The starting design is a helical minibinder of 91 residues that lays its first and third helices against a glutaredoxin domain-containing protein from a flowering plant (Mesangiospermae).

Starting binder: SHEDRRLRRKLRRAIRLLEKLVDDFFEMAAVEIGDDKKGKKAAKEARRDVENDIEAMKRIVDNEPDVDRAERRAYRGIKRVIRKFEEFQAQ

Target: MDKVMKLASQRAVVIFSFSSCCMCYSVKRLFHELGVNASVYELDEEPRGAEMEKALVKLMGRKPPVPAIFIGGRLIGSTDRIMSLHLGGKLVPLLRDAGALWL

Here is the predicted structure of the unmutated complex.
């Protein structure tokens, strides 16, 4: 729990991911398309990845818990939440408020 | 109305982002599947299925007279596409 929250607070956009996860790849590419330089943590490559995964399962309420997206240090959720925010016109303002976009 | 046109443009932008997400998802899926013939067939069918959902969403955004209803229907379509991704990935 502490490791996840520490990493999530260090950058404007943080994505927890598995390197072979198709949805995780899509989400990483989506933020790139929006012009956001997200910080990505691949749990299968992290020394404490199993601990972090367990923490994310608790936070996300699901297995697998990835992709898990934090913006401005707050857990936003997964892909459906990101798309929901974008449809509602709330994603870009949220990214700006977190300092991830300057336009 | 002007506000209606603005909302429909926003919905179309969201659909374009969803299309990019579809492309990237199946690009990665192709890498993971490699030469597995059953996997390739499953991916092709899943892609066509979500593309059909996206085309239906585009028709809703263009043709539904009530823009608030268009937004709600588009939202349900996006969630359906994402659930289909999760189902495909779980197999």
């Amino acid at each position: 729990m502490d490791k996840v929250m520490k990493l999530a607070s260090q950058r404007a956009v943080v994505i927890f991911s598995f390197s072979s996860c198709c949805m995780c790849y899509s989400v990483k590419r989506l933020f790139h398309e929006l012009g956001v330089n997200a910080s990505v943590y691949e749990l299968d490559e992290e020394p404490r990845g199993a601990e972090m995964e367990k923490a994310l399962v608790k936070l996300m309420g699901r297995k697998p818990p990835v992709p898990a997206i934090f913006i401005g240090g707050r857990l936003i959720g997964s892909t459906d939440r990101i798309m929901s925010l974008h449809l509602g016109g709330k994603l870009v303002p949220l990214l700006r408020d977190a300092g991830a976009l300057w336009l | 109305s002007h506000e209606d046109r603005r909302l429909r443009r926003k919905l179309r932008r969201a659909i374009r982002l969803l299309e990019k997400l579809v492309d990237d998802f199946f690009e990665m899926a192709a890498v993971e599947i490699g030469d597995d013939k059953k996997g390739k067939k499953a991916a092709k069918e899943a892609r066509r299925d979500v593309e059909n959902d996206i085309e239906a969403m585009k028709r809703i955004v263009d043709n539904e007279p009530d823009v608030d209803r268009a937004e709600r229907r588009a939202y349900r379509g996006i969630k359906r596409v994402i659930r289909k991704f999760e189902e495909f990935q779980a197999q």

On helix 1, the binder's Leu17 and Leu21 cover target Leu30 and Met83, while its Phe25 and Met28 sit around target Cys22. Helix 3 runs from target Leu87 past Thr79 to Met23. All structures and outcomes here are computed, and none has been confirmed by experiment. Each candidate mutates the incumbent, the best binder so far.

## Candidate 1

What follows from changing methionine 28 to valine and alanine 74 to leucine? Met28 rests on target Ser20, Cys22 and Tyr25, and Ala74 grazes target Leu87.

Predicted binding is much weaker. Leu74 presses on Leu87, but Val28 no longer reaches Ser20, and binder Leu21 and Glu27 lose contact with target Leu30 and Tyr25, respectively. Short, branched valine may suit this helix poorly, or leucine may crowd the interface.

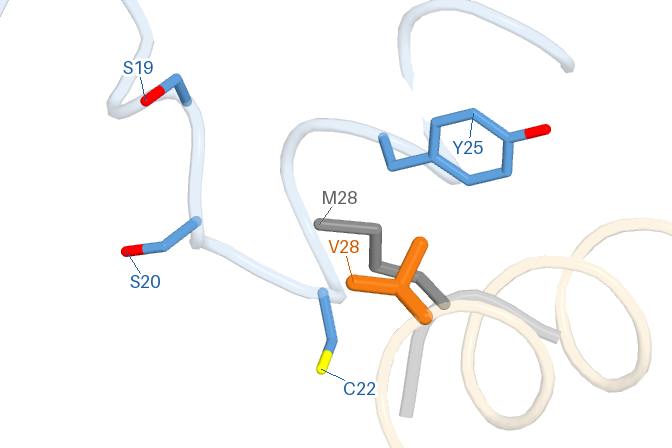
Methionine 28 to valine near target Ser20, Cys22 and Tyr25, with the old side chain gray, the new one orange and target residues blue. Throughout, dashed lines are the polar contacts of just the one model drawn; the description keeps to bonds found in a majority of the models.

## Candidate 2

Binder Ile82 lies against target Thr79, Asp80 and Met83. How does isoleucine 82 to histidine fare?

The mutation is expected to reduce affinity. His82 keeps only Asp80, suggesting that the polar ring, in these surroundings, fails to replace isoleucine's nonpolar packing.

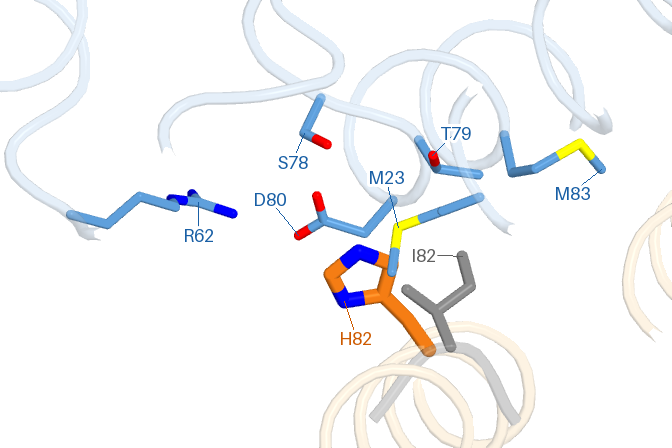
Isoleucine 82 to histidine beside target Thr79, Asp80 and Met83.

## Candidate 3

Binder Glu27 leans on target Tyr25. Does changing glutamate 27 to valine matter?

It is predicted to be harmless but no improvement, so the incumbent stays. Val27 has no lasting contact with the target, and binder Leu21 trades target Leu30 for Met23. The glutamate's contact appears dispensable.

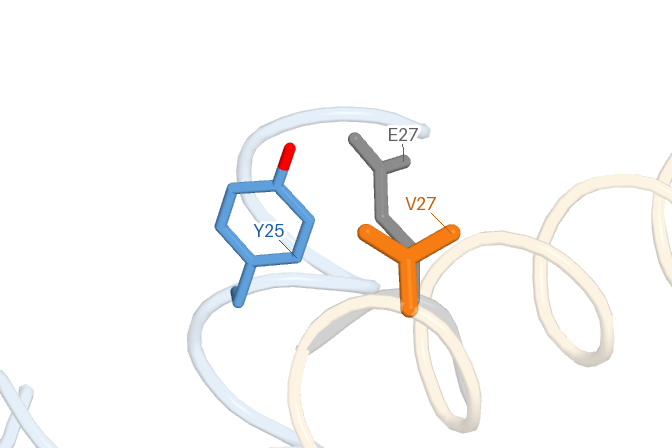
Glutamate 27 to valine next to target Tyr25.

## Candidate 4

Binder Leu11 touches target Leu87, and binder Glu86 forms a salt bridge with target Arg62. What comes of leucine 11 to isoleucine with glutamate 86 to glutamine?

Predicted affinity holds about level, and neither mutation is kept. Ile11 still meets Leu87, Gln86 only brushes Arg62, and binder Lys20 gains contact with target Glu33. The salt bridge may contribute little, as is common where water competes for the charges.

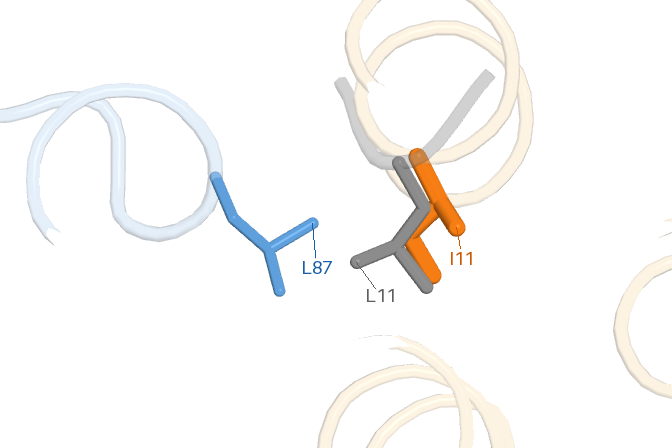
Leucine 11 to isoleucine beside target Leu87.

## Candidate 5

What does methionine 28 to histidine do, given that Met28 spans target Ser20, Cys22 and Tyr25?

It is predicted to destabilize the complex. Yet His28 keeps those partners and adds a hydrogen bond to the backbone of target Ser19, so the contacts do not explain the loss. Partly burying a polar ring may cost more than the bond repays.

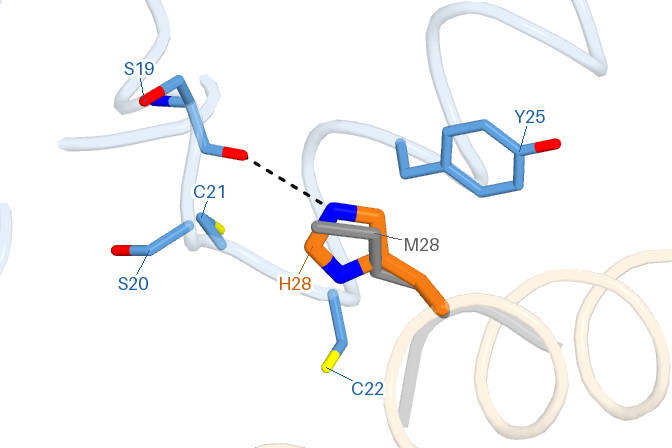
Methionine 28 to histidine among target Ser19, Ser20, Cys22 and Tyr25.

## Candidate 6

Binder Phe25 covers target Cys22 and Met23, with a backbone hydrogen bond to Ser26, beside the Ser20, Cys22 and Tyr25 patch under binder Met28. What happens with phenylalanine 25 to valine and methionine 28 to phenylalanine?

Predicted affinity decreases sharply. Phe28 keeps methionine's partners and adds target Cys21, but Val25 holds only Cys22. The lost ring at position 25 is a plausible cause, though either mutation could contribute.

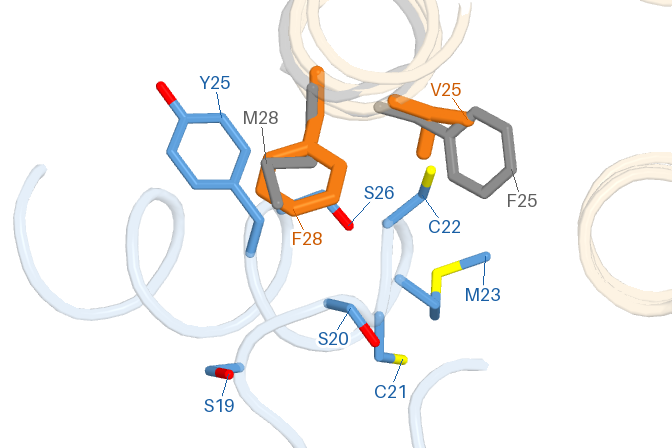
Phenylalanine 25 to valine and methionine 28 to phenylalanine around target Cys21, Cys22, Met23 and Tyr25.

## Candidate 7

Where binder Ile82 meets target Thr79, Asp80 and Met83, what is the effect of isoleucine 82 to valine?

Predicted binding is essentially unchanged, and isoleucine stays. Val82 gives up Met83 but retains Thr79 and Asp80, which seems to be enough for a smaller nonpolar side chain.

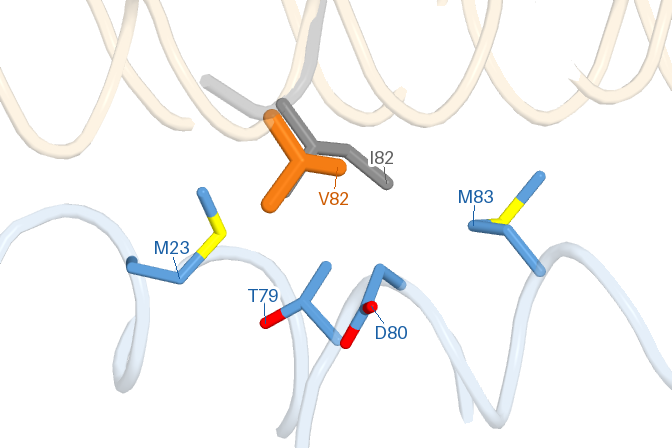
Isoleucine 82 to valine facing target Thr79, Asp80 and Met83.

## Candidate 8

Binder Phe25 engages target Cys22, Met23 and Ser26. How does phenylalanine 25 to leucine compare?

This single mutation is predicted to be very harmful. The binder cannot be placed reliably, so there are no new contacts to read. Since leucine is also hydrophobic, the site probably depends on the size or flat face of the aromatic ring.

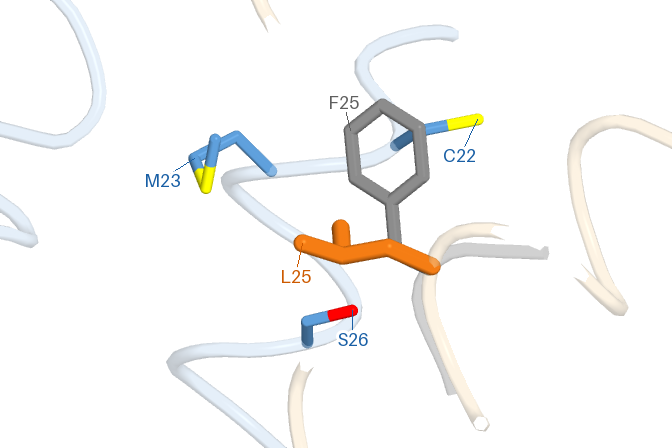
Phenylalanine 25 to leucine with target Cys22, Met23 and Ser26.

## Candidate 9

Binder Ile82 sits on target Thr79, Asp80 and Met83, while binder Gln89 hydrogen bonds to the backbone of target Cys22 and Met23. What about isoleucine 82 to lysine with glutamine 89 to methionine?

Together they are expected to reduce affinity greatly, and the binder's position becomes uncertain. Lysine may bring charge into a partly nonpolar site, and methionine lacks glutamine's hydrogen-bonding amide, but their effects cannot be separated.

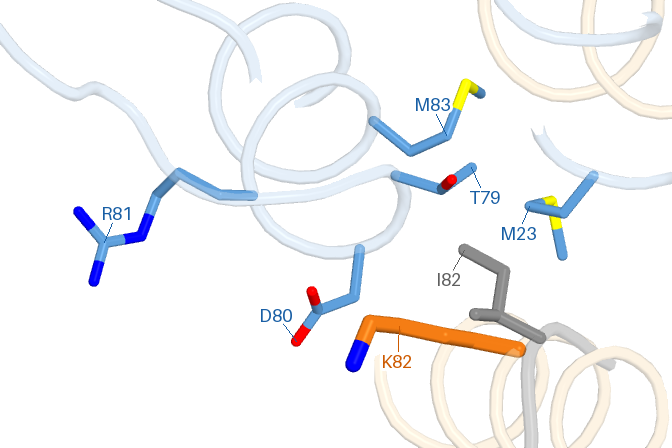
Isoleucine 82 to lysine, laid onto the incumbent's pose, near target Thr79, Asp80 and Met83.

## Candidate 10

Binder Tyr75 lies across target Ser84 and Leu87. What results from tyrosine 75 to aspartate?

Predicted binding is much stronger, and this candidate becomes the incumbent. Asp75 hydrogen bonds to Ser84 and still touches Leu87. On helix 1, binder Ala14 gains target His86, and binder Leu17 and Lys20 gain target Glu33, although binder Glu27 leaves target Tyr25. A short carboxylate suits the serine hydroxyl, and removing the bulky ring may let the binder settle closer.

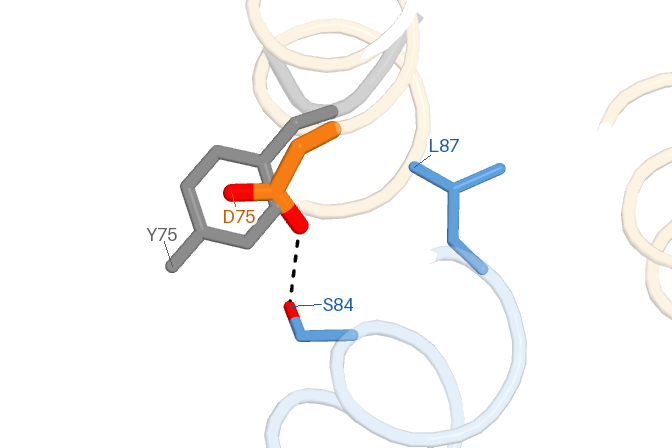
Tyrosine 75 to aspartate beside target Ser84 and Leu87.

## Candidate 11

Binder Phe25 still covers target Cys22 and Met23, and binder Glu86 pairs with target Arg62. How does the new incumbent respond to phenylalanine 25 to lysine and glutamate 86 to leucine?

The pair is predicted to destabilize the complex severely, and no dependable arrangement emerges. A charged chain replacing the ring is the likelier cause, since even leucine fares poorly at position 25, whereas candidate 4 tolerates losing the salt bridge.

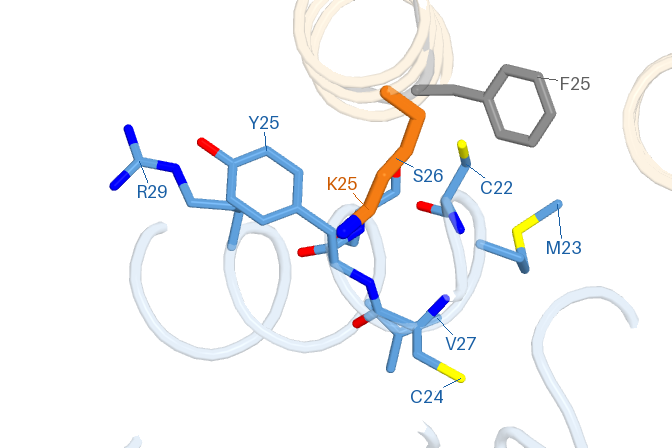
Phenylalanine 25 to lysine, laid onto the incumbent's pose, by target Cys22, Met23 and Ser26.

## Candidate 12

Binder Leu11 contacts target Leu87, and binder Glu32 now only skims target Ser20. What do leucine 11 to phenylalanine and glutamate 32 to leucine bring?

Predicted affinity increases, and both mutations join Asp75 in the incumbent. Phe11 rests on Leu87, while Leu32 lightly brushes target Ser20 and Cys22. The contacts change too little to explain the gain. Extra nonpolar surface at either position may help.

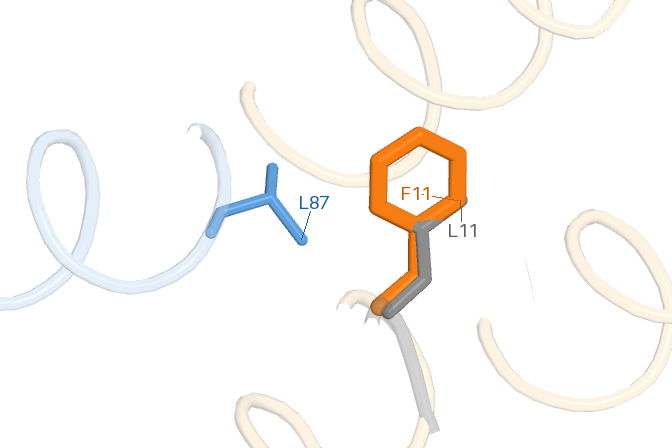
Leucine 11 to phenylalanine against target Leu87.

## Candidate 13

Binder Ala29 scarcely reaches target Cys22, and binder Ile82 meets target Thr79, Asp80 and Met83. Where do alanine 29 to glutamine and isoleucine 82 to phenylalanine lead?

Expected affinity stays about the same, so neither is carried forward. Gln29 settles against Cys22, and Phe82 adds target Met23. However, binder Leu21 leaves target Leu30 and Met83, and binder Gln89 loses its hydrogen bond to Cys22. Gains and losses may cancel.

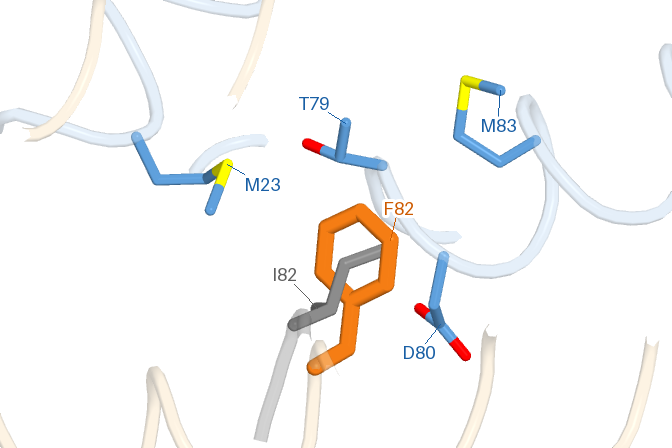
Isoleucine 82 to phenylalanine among target Met23, Thr79, Asp80 and Met83.

## Candidate 14

Binder Lys20 touches target Glu33 but also lies near the positive charge of target Arg29. Does lysine 20 to histidine shift the balance?

The mutation is predicted to be harmless, with no gain to displace the incumbent. His20 makes only faint contact with Glu33. A mostly neutral histidine probably sheds repulsion and attraction alike.

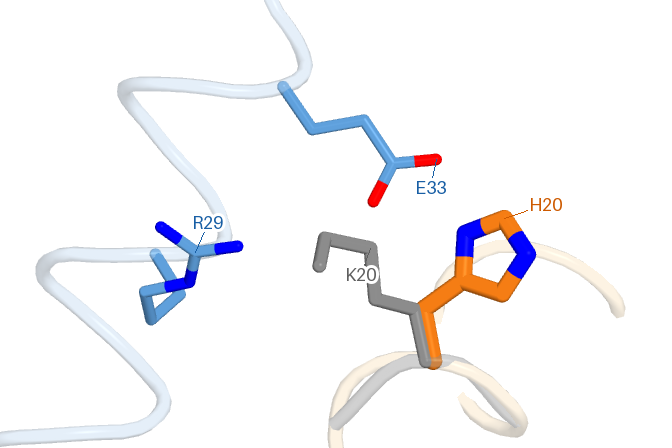
Lysine 20 to histidine near target Arg29 and Glu33.

## Candidate 15

In the incumbent, binder Glu71 and Ala74 both rest on target Leu87. What follows from glutamate 71 to glutamine with alanine 74 to phenylalanine?

Predicted binding is far weaker. Phe74 touches Leu87, but Gln71 loses steady contact, binder Asp75 loses its hydrogen bond to target Ser84, and helix 1 loses some packing at target His86 and Leu30. Bulk at position 74 may wedge the proteins apart. That also fits candidate 1, though neither candidate isolates it.

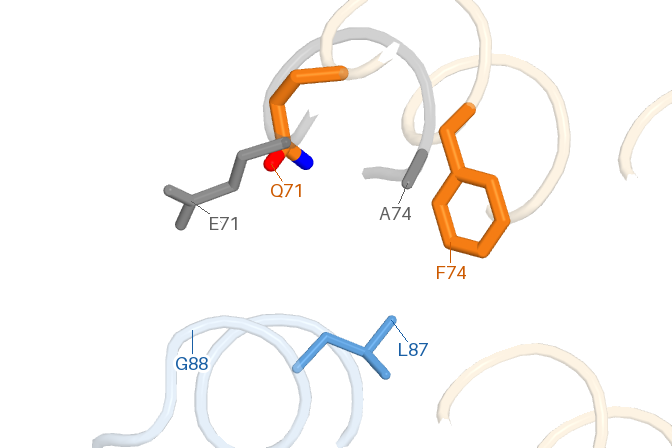
Glutamate 71 to glutamine and alanine 74 to phenylalanine beside target Leu87 and Gly88.

## Candidate 16

With binder Ile82 on target Thr79, Asp80 and Met83, and binder Glu86 bridging to target Arg62, how do isoleucine 82 to histidine and glutamate 86 to tryptophan fare?

Predicted affinity hardly moves, and the incumbent stays. His82 meets target Met23, Thr79 and Asp80, and Trp86 spreads over target Met23, Arg62 and Pro64. Binder Phe85 loses Met23, and binder Leu21 loses its backbone hydrogen bond to target Ser26. Tryptophan may offset the cost of histidine seen in candidate 2, although the incumbent also differs.

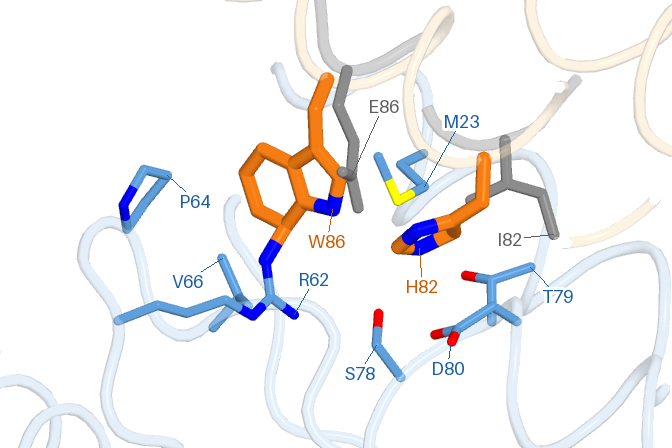
Isoleucine 82 to histidine and glutamate 86 to tryptophan with target Met23, Arg62, Pro64, Thr79 and Asp80.

## What the predictions favor

The best design overall is candidate 12, which carries Phe11, Leu32 and Asp75 and has much stronger predicted binding than the start.

Final binder: SHEDRRLRRKFRRAIRLLEKLVDDFFEMAAVLIGDDKKGKKAAKEARRDVENDIEAMKRIVDNEPDVDRAERRADRGIKRVIRKFEEFQAQ

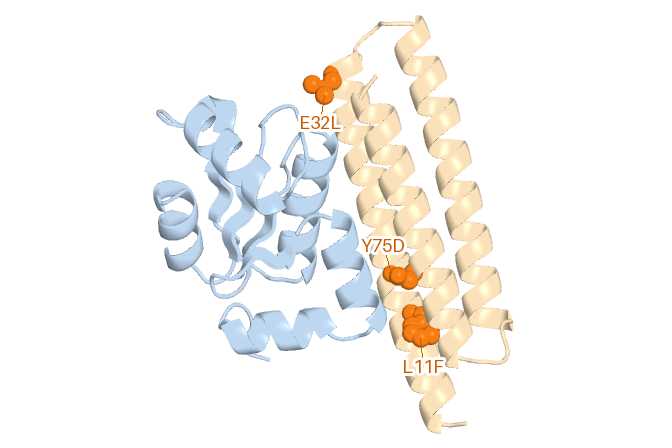
The final complex, with the target pale blue, the binder pale orange and side chains that differ from the start as orange spheres.

Around target Cys22 and Met23, the predictions favor an aromatic Phe25 and a flexible, nonpolar Met28 on the binder. Near target Ser84 and Leu87, they favor a short hydrogen-bond acceptor, Asp75. Hydrophobic Phe11 and Leu32 are supported only as a pair. The binder's nonpolar Leu17, Leu21 and Ile78 cover target Met83, its Asp24 pairs with target Arg29, and its Gln89 bonds to the target backbone, though none of these is varied alone.

Binder positions 20, 27 and 86 appear more forgiving, and position 82 accepts nonpolar side chains of different sizes. The predictions argue against removing the ring at 25 or placing histidine alone at 28 or 82. With less certainty, because those mutations come in pairs, they also disfavor valine at 28, lysine at 82, methionine at 89 and bulky side chains at 74.